# A Nanobody on a Cyanobacterial BRK Domain: Side Chains at the Interface

The target is a BRK domain-containing protein from Cyanophyceae; the sequence shown may be one domain of it.

Target sequence: MTVVSIGVQGAYTWESYETNLQKLKDWLEQHPEYEVVGPPRRLFYNSPMTPESIKMSEVQIAIALNFPQSPLM

Starting nanobody sequence: QVQLQESGGGLVQAGGSLRLSCAASGRTDSIKTMGWFRKAPGKEREFVAAIIYLLDSIYYADSVKGRFAFSRDNAKNTVYLQMNSLKPEDTAVYYCVAAERGSLRFRLPGFYDYWGQGTQVTVSS

Modelled complex:
Amino acid sequence: MTVVSIGVQGAYTWESYETNLQKLKDWLEQHPEYEVVGPPRRLFYNSPMTPESIKMSEVQIAIALNFPQSPLM
Amino acid sequence: QVQLQESGGGLVQAGGSLRLSCAASGRTDSIKTMGWFRKAPGKEREFVAAIIYLLDSIYYADSVKGRFAFSRDNAKNTVYLQMNSLKPEDTAVYYCVAAERGSLRFRLPGFYDYWGQGTQVTVSS
Repeated sequence: MTVVSIGVQGAYTWESYETNLQKLKDWLEQHPEYEVVGPPRRLFYNSPMTPESIKMSEVQIAIALNFPQSPLM
Repeated sequence: QVQLQESGGGLVQAGGSLRLSCAASGRTDSIKTMGWFRKAPGKEREFVAAIIYLLDSIYYADSVKGRFAFSRDNAKNTVYLQMNSLKPEDTAVYYCVAAERGSLRFRLPGFYDYWGQGTQVTVSS
């Protein structure tokens, strides 16, 4: 499974998720050869007890390269 | 296998509002992108707005941002385009469009598999 992803440091807030998800969408807009094949996902790497400043997470979108020559000519 | 029917067009004065509707029928579960294009006389078809369903992301042409709002009603397989603060340059035939893929190539007319018949929007000054 191919993904585009961004690593995130800091608290697991909705605002952080939305900000970084938008960065991925902006990146995908510059790479229109990719098709989105799954919904965005968030991965949490640390326990709730980890200090906020060093918490790590990741935002991902599953992608595929489905049409290098055909889609729009 | 998918049919799109637009409605809600008409004549309106500049500054006014209209709401366009597009009902999808047929095999609608295969649709991953829906949107709107418009064609004014003497111009090429122009992207207006689209949603990529898997991203739940709505995109707008710069010329309509802040004035038009795209929405959908999944229970009725219907999408809407609320058009506010209309200008004479918004005058066009508006087409509902749909595609079976979710790509960021949605600004290009050739991306779409299905086109409605169009509904006329006329904005008088």

Structures and binding effects alike are computed here, not measured, so experiments could turn out differently. Residues are numbered sequentially along each chain.

## CDR2 and CDR3 along the V36 strand

The first variant carries two edits to the starting sequence, L54Y in CDR2 and G102E in CDR3. Together they are predicted to be advantageous, and both are carried forward into the parent sequence. In the starting model, L54 rests on V36, V37 and G38 of the target; Y54 keeps those neighbors and reaches P39 as well. Position 102 keeps its backbone-to-backbone hydrogen bond with the target's V36, and the new E102 also lies against that valine. The gain comes despite the loss of a salt bridge between K32 in the binder's CDR1 and E35 of the target. A likely contribution is the larger aromatic surface of tyrosine on a mostly nonpolar patch, but the pair was tested together, so neither edit can claim the credit.

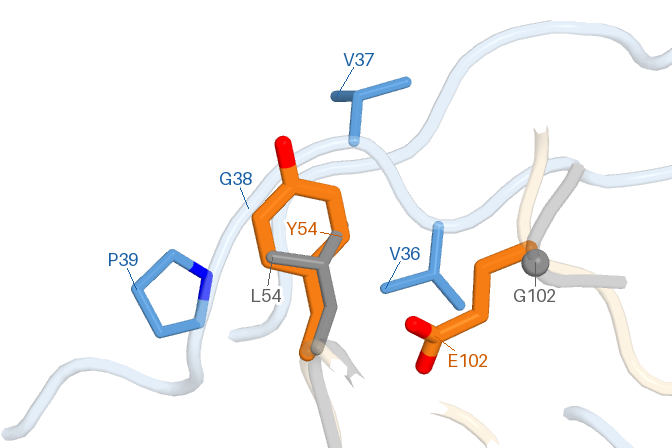
L54Y and G102E near V36, V37, G38 and P39 of the target, with old side chains in gray, new ones in orange and target residues in blue. Throughout, dashed lines are the polar contacts of just the one model drawn; some don't hold up in repeat predictions, and the text doesn't count them.

The next variant combines E102L and S103Y, neighbors in CDR3. Predicted affinity is much lower, and the parent sequence stays as it was. In the parent, E102 pairs with V36 through the backbone and touches it with its side chain, while S103 hydrogen-bonds to N66 of the target. The model does not place either replacement reliably, so the new contacts cannot be read. Leucine removes the charge at 102 and tyrosine puts a bulky ring where a small hydroxyl side chain sat; either change, or both, may be at fault.

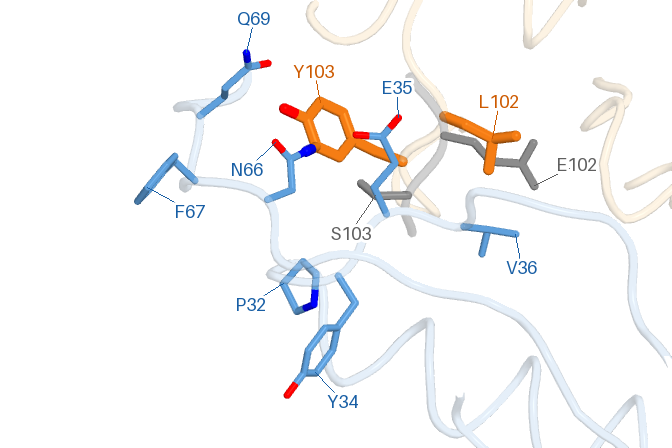
E102L and S103Y, with target residues including P32, Y34, E35, V36 and N66.

E102F and R105N, also both in CDR3, make up another variant of the same parent. This pair is predicted to be strongly damaging and is not kept. R105 begins with its side chain hydrogen-bonded to the backbone of the target's P32 and resting on that proline, while E102 holds its usual place at V36. Again the model gives no dependable position for the new residues. Phenylalanine takes away the negative charge, and asparagine is shorter than arginine and uncharged, so both edits remove features that could matter, and the result cannot be divided between them.

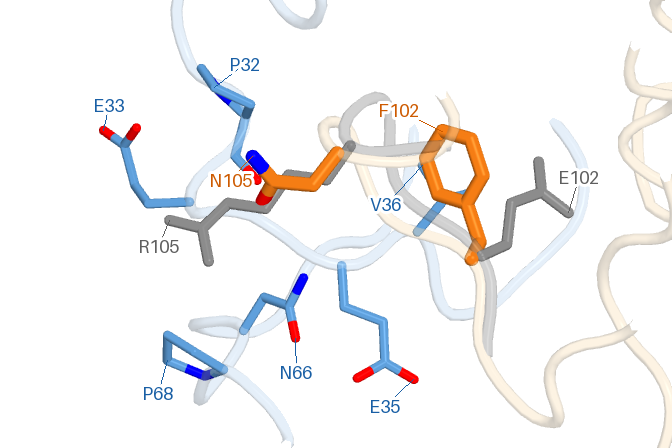
E102F and R105N laid onto the pose of the earlier design, with target residues including P32, E35, V36 and N66.

## The end of CDR3 and the Y59 contact

F111Q changes a residue near the end of CDR3. Predicted affinity increases, and Q111 joins the parent sequence. F111 has no steady contact with the target, whereas Q111 forms a hydrogen bond to N66. The most direct inference is that a polar amide suits this polar neighbor better than an aromatic ring does. The surroundings shift too: Y59 in CDR2 now lies against E29, and L104 in CDR3 exchanges its contact with E29 for one with P32 and a backbone-to-backbone hydrogen bond with Y34. R105 gives up its bond to the backbone of P32. The benefit may therefore not come from the new hydrogen bond alone.

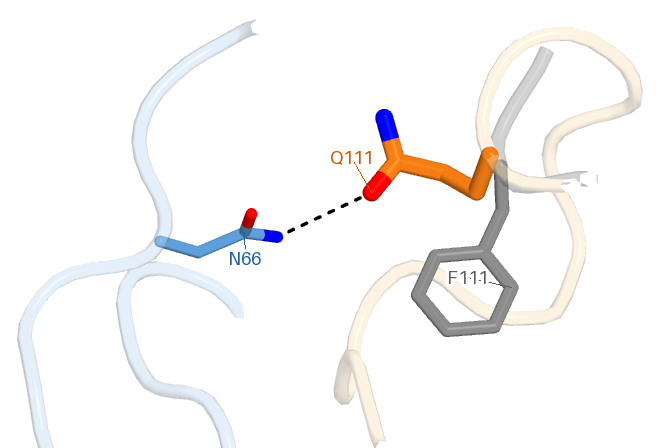
F111Q beside N66 of the target.

Y59S alters the CDR2 residue that rests on the target's E29. On its own, this edit is predicted to diminish binding severely, so the parent sequence keeps Y59. Serine makes no steady contact with the target. It retains a hydroxyl group but lacks the ring and reach of tyrosine, and the lost contact with E29 is a plausible reason for the drop.

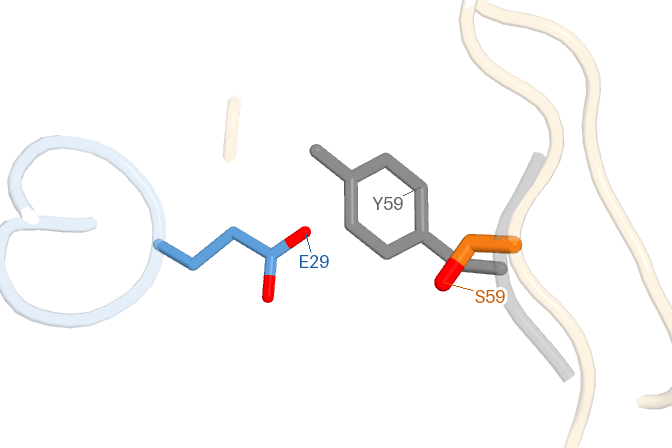
Y59S beside E29 of the target.

## The middle of CDR3, from L104 to Q111

L104Y replaces a leucine in the middle of CDR3. It is predicted to be tolerated, with affinity about the same as before, and the parent sequence is left unchanged. L104 sits against L28, P32 and Y34 of the target and shares a backbone-to-backbone hydrogen bond with Y34. Y104 stays on L28 but turns to E29, and that backbone bond is gone, as is the one between Q111 and N66. A large side chain with nonpolar surface can apparently still use this site, perhaps offsetting those losses.

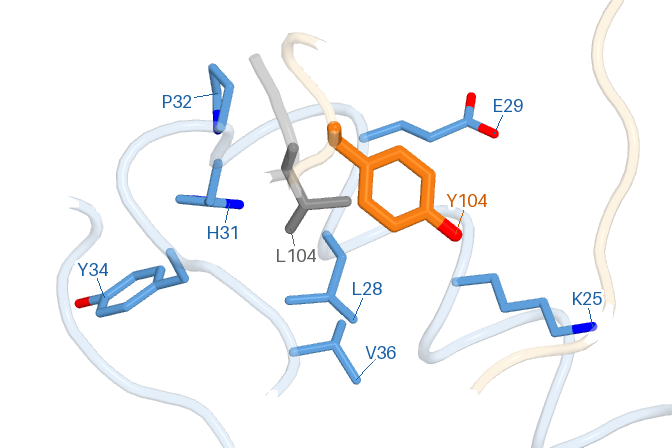
L104Y, with target residues including L28, E29, P32 and Y34.

The R105Y variant changes the next residue along the loop. Predicted affinity decreases, and R105 is retained. In the parent, the arginine rests on P32 and its side chain hydrogen-bonds to the backbone of the target's N66. Tyrosine keeps the proline contact and adds one with E33, but loses the bond to N66; Q111 loses its own bond to N66 too. Since contact with P32 survives, the arginine's polar, charged end may be what is missed.

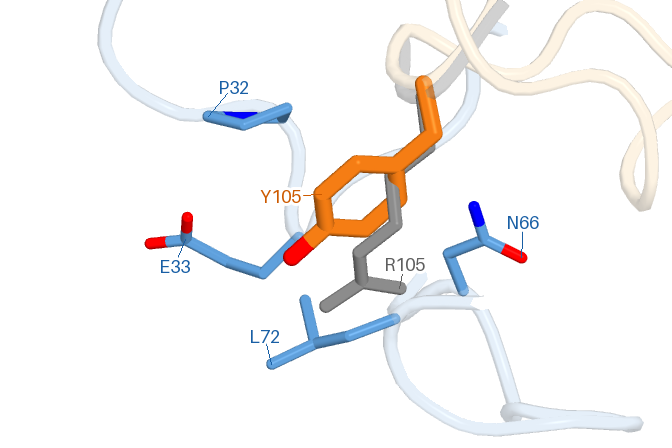
R105Y, with P32, E33, N66 and L72 of the target.

Further along CDR3, G110T and Q111H are made together. They are predicted to be damaging, and neither is kept. G110 only grazes S70 in the parent, and T110 finds no steady contact. H111 does not recover the hydrogen bond that Q111 makes to N66. Other residues move as well: R101 loses its salt bridge with E35, and S103 its hydrogen bond to N66. L104 swaps P32 for E29, while R105 gains a bond to the backbone of P32. The loss of several polar contacts is a reasonable explanation, though the two edits cannot be separated.

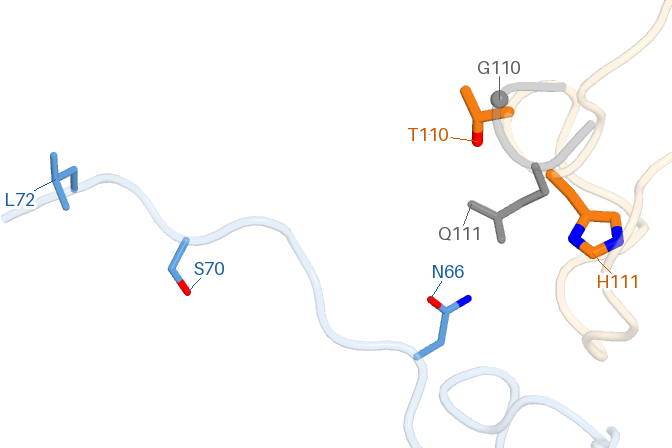
G110T and Q111H, with N66, S70 and L72 of the target.

## Positions 54, 56 and 102

D56Y in CDR2 is paired with E102Y in CDR3. Predicted affinity is far lower for this variant, and the parent sequence stands. D56 has only a marginal contact with K25 of the target, while E102 makes both its backbone bond and its side-chain contact at V36. Neither tyrosine is placed with confidence, so the contacts offer no explanation. Both edits remove a negative charge, which may matter, but this pair does not show which position is responsible.

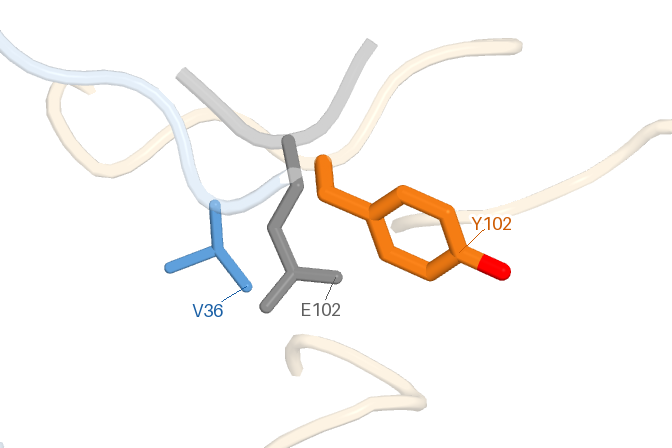
E102Y beside V36 of the target.

Y54L and D56F fall within CDR2, the first restoring the leucine of the starting sequence. Together they are predicted to be strongly damaging, so Y54 and D56 remain. L54 keeps V36, V37 and G38 but loses the contact with P39 that tyrosine supplies. F56, like D56 before it, only brushes K25. The reduced surface at 54 could contribute, as could the loss of a negative charge near the positively charged lysine; the variant does not tell them apart.

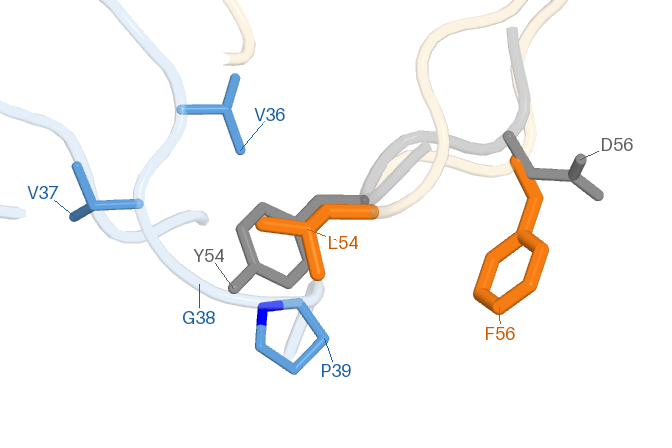
Y54L and D56F, with V36, V37, G38 and P39 of the target.

E102W tests position 102 alone. The edit is predicted to diminish binding greatly, and E102 stays in the parent sequence. The glutamate's two contacts with V36 are the reference, but the tryptophan has no reliable modelled position to compare with them. Because this is a single edit, the loss belongs to position 102 itself. Tryptophan is both uncharged and much bulkier than glutamate, and either property could be unsuitable here.

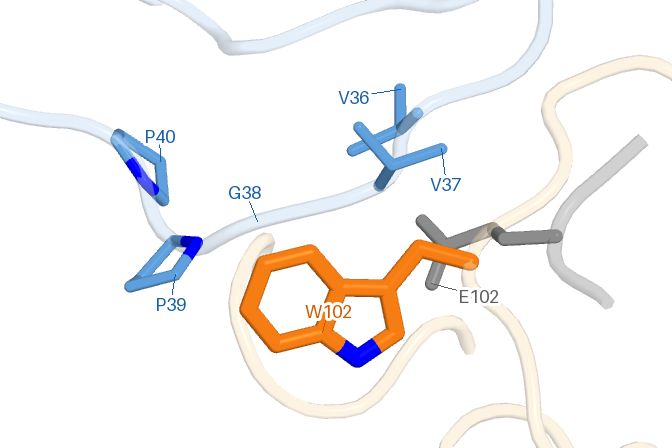
E102W, with V36, V37, G38, P39 and P40 of the target.

## L104, E102 and Y59 revisited

L104F puts a different aromatic ring in the middle of CDR3. Predicted affinity is essentially unchanged, and the parent sequence keeps its leucine. F104 stays against L28 and P32 and gains E29, but loses Y34, including the backbone-to-backbone hydrogen bond. The bond between Q111 and N66 disappears as well. As with tyrosine at this position, sizeable nonpolar surface probably compensates for what is lost.

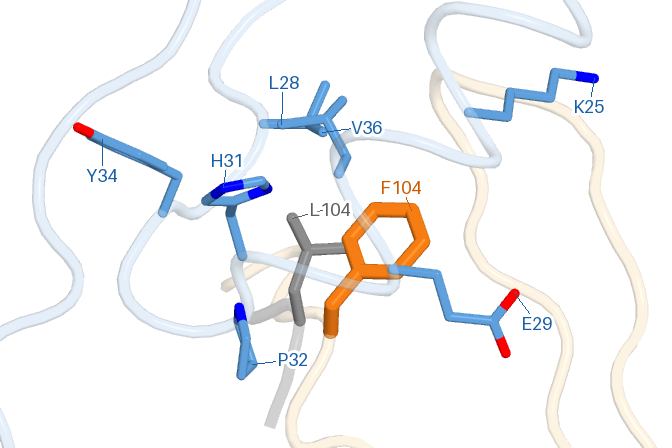
L104F, with target residues including L28, E29, P32 and Y34.

E102D keeps the negative charge at position 102 on a shorter side chain. This variant is predicted to be damaging, though less severely than E102W, and the glutamate is retained. D102 keeps both the backbone-to-backbone hydrogen bond and the side-chain contact with V36, so the listed contacts do not explain the decrease. The one plain difference is length, which suggests that charge alone is not enough here.

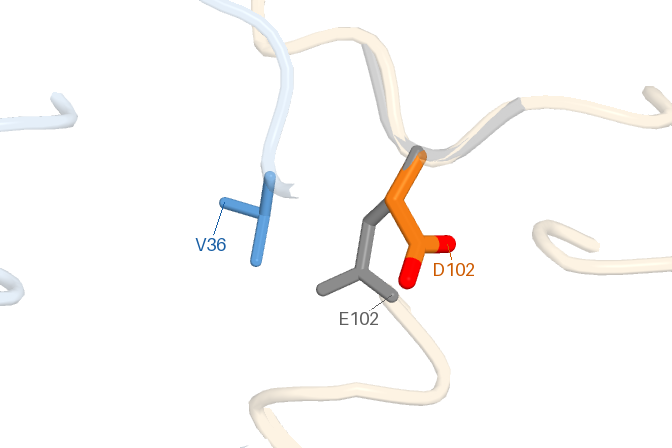
E102D beside V36 of the target.

Y59F in CDR2 is combined with L104F in CDR3. Predicted affinity falls sharply, and the parent sequence is unchanged. Neither phenylalanine is placed confidently, so there are no new contacts to interpret. However, L104F alone makes almost no difference in this same parent, so the loss points to Y59F or to the combination. Phenylalanine keeps the ring of tyrosine but not its hydroxyl, which may therefore be needed at position 59.

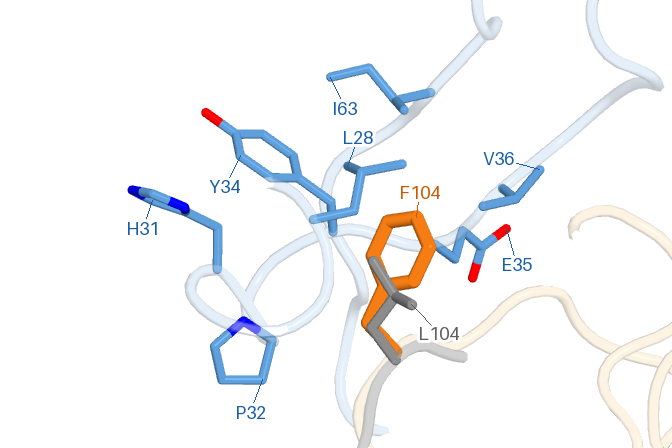
L104F laid onto the pose of the earlier design, with target residues including L28, P32, Y34 and E35.

## Position 52 and the L104–R105 pair

I52L exchanges two nonpolar side chains of equal size in CDR2. It is predicted to boost binding, and L52 enters the parent sequence. Neither residue has a steady contact with the target, so any effect must be indirect. Elsewhere, R105 gains a hydrogen bond to N66 in addition to the one it makes with that residue's backbone, while L55 in CDR2 loses its contact with P40. These small shifts do not fully account for the gain.

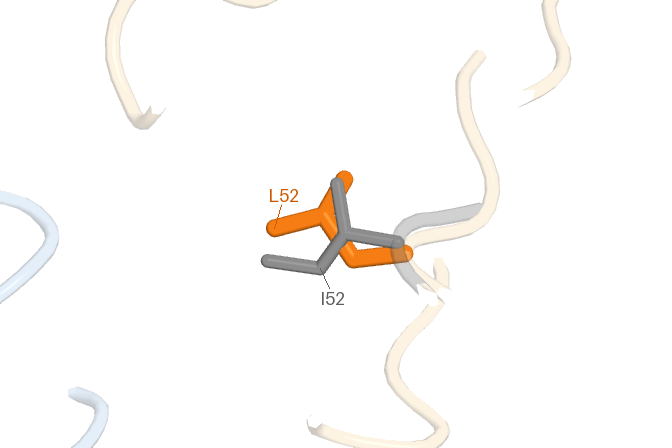
I52L in CDR2, where no target residue is close enough to be drawn.

L104A and R105V shorten two adjacent CDR3 side chains. The pair is predicted to be severely damaging, and the parent sequence keeps L104 and R105. L104 now touches L28, P32, Y34 and E35, and bonds to Y34 through the backbone; A104 makes only faint contacts. V105 still lies against P32 but loses both hydrogen bonds to N66. Y59 also leaves E29, and R101 loses its salt bridge with E35, although L55 regains P40. Lost nonpolar surface at 104 and lost polar, charged reach at 105 are both plausible causes, and they cannot be separated here.

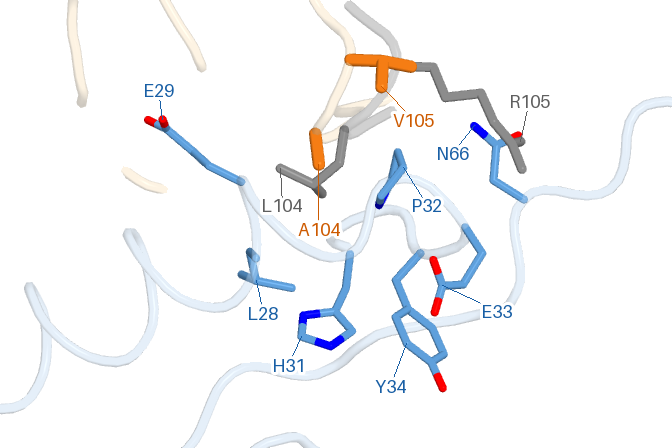
L104A and R105V, with target residues including L28, E29, P32, Y34 and N66.

## The complete binder

The best design overall combines L54Y, G102E, F111Q and I52L, and its predicted affinity is much higher than that of the starting sequence.

Final nanobody sequence: QVQLQESGGGLVQAGGSLRLSCAASGRTDSIKTMGWFRKAPGKEREFVAAILYYLDSIYYADSVKGRFAFSRDNAKNTVYLQMNSLKPEDTAVYYCVAAERESLRFRLPGQYDYWGQGTQVTVSS

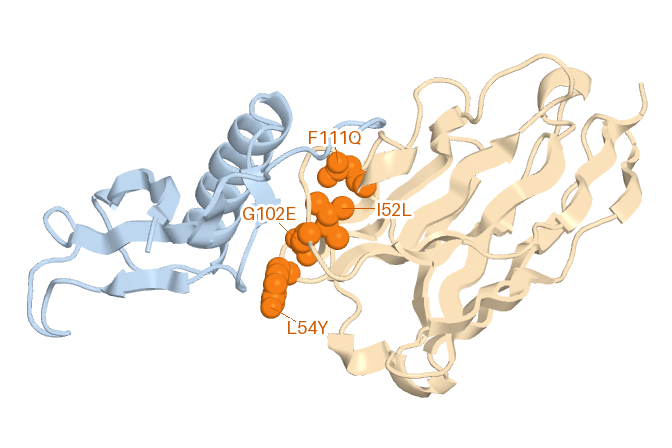
The whole complex, with the target in pale blue, the binder in pale orange and the side chains that differ from the start as orange spheres.

## What this target wants from a binder

The predictions favor a CDR2 that covers the nonpolar strand around V36 and a CDR3 that combines nonpolar surface with well-placed polar groups. At position 54, tyrosine looks preferable to leucine, although both comparisons included a second edit. Position 59 calls for tyrosine: serine alone is very costly, and phenylalanine appears unsuitable, though it was tried only alongside L104F.

Position 102 is the most demanding of those tested. Glutamate is favored over aspartate and tryptophan in single edits, and the variants with leucine, phenylalanine or tyrosine there also do badly, each with a partner edit. Both negative charge and length seem to matter, even though the contacts do not show why.

Position 104 is more forgiving. Leucine, tyrosine and phenylalanine perform about equally, so a large side chain with nonpolar surface is the sensible choice; alanine is doubtful, having failed together with R105V. At 105, arginine is favored over tyrosine, and the pairs containing asparagine or valine also lose affinity. Glutamine at 111 is better than phenylalanine, but its bond to N66 is not decisive, since the neutral edits at 104 lose it too.

L55, S57, R101 and R107 also hold modelled contacts, with K25, V36, I61, E35 and E29 among their partners, but they were never varied, so their importance is untested. Leucine at 52 helps without touching the target, a reminder that supporting positions can count. Overall, the predictions advise against removing the charge at 102, trimming Y59, or giving up the arginine at 105.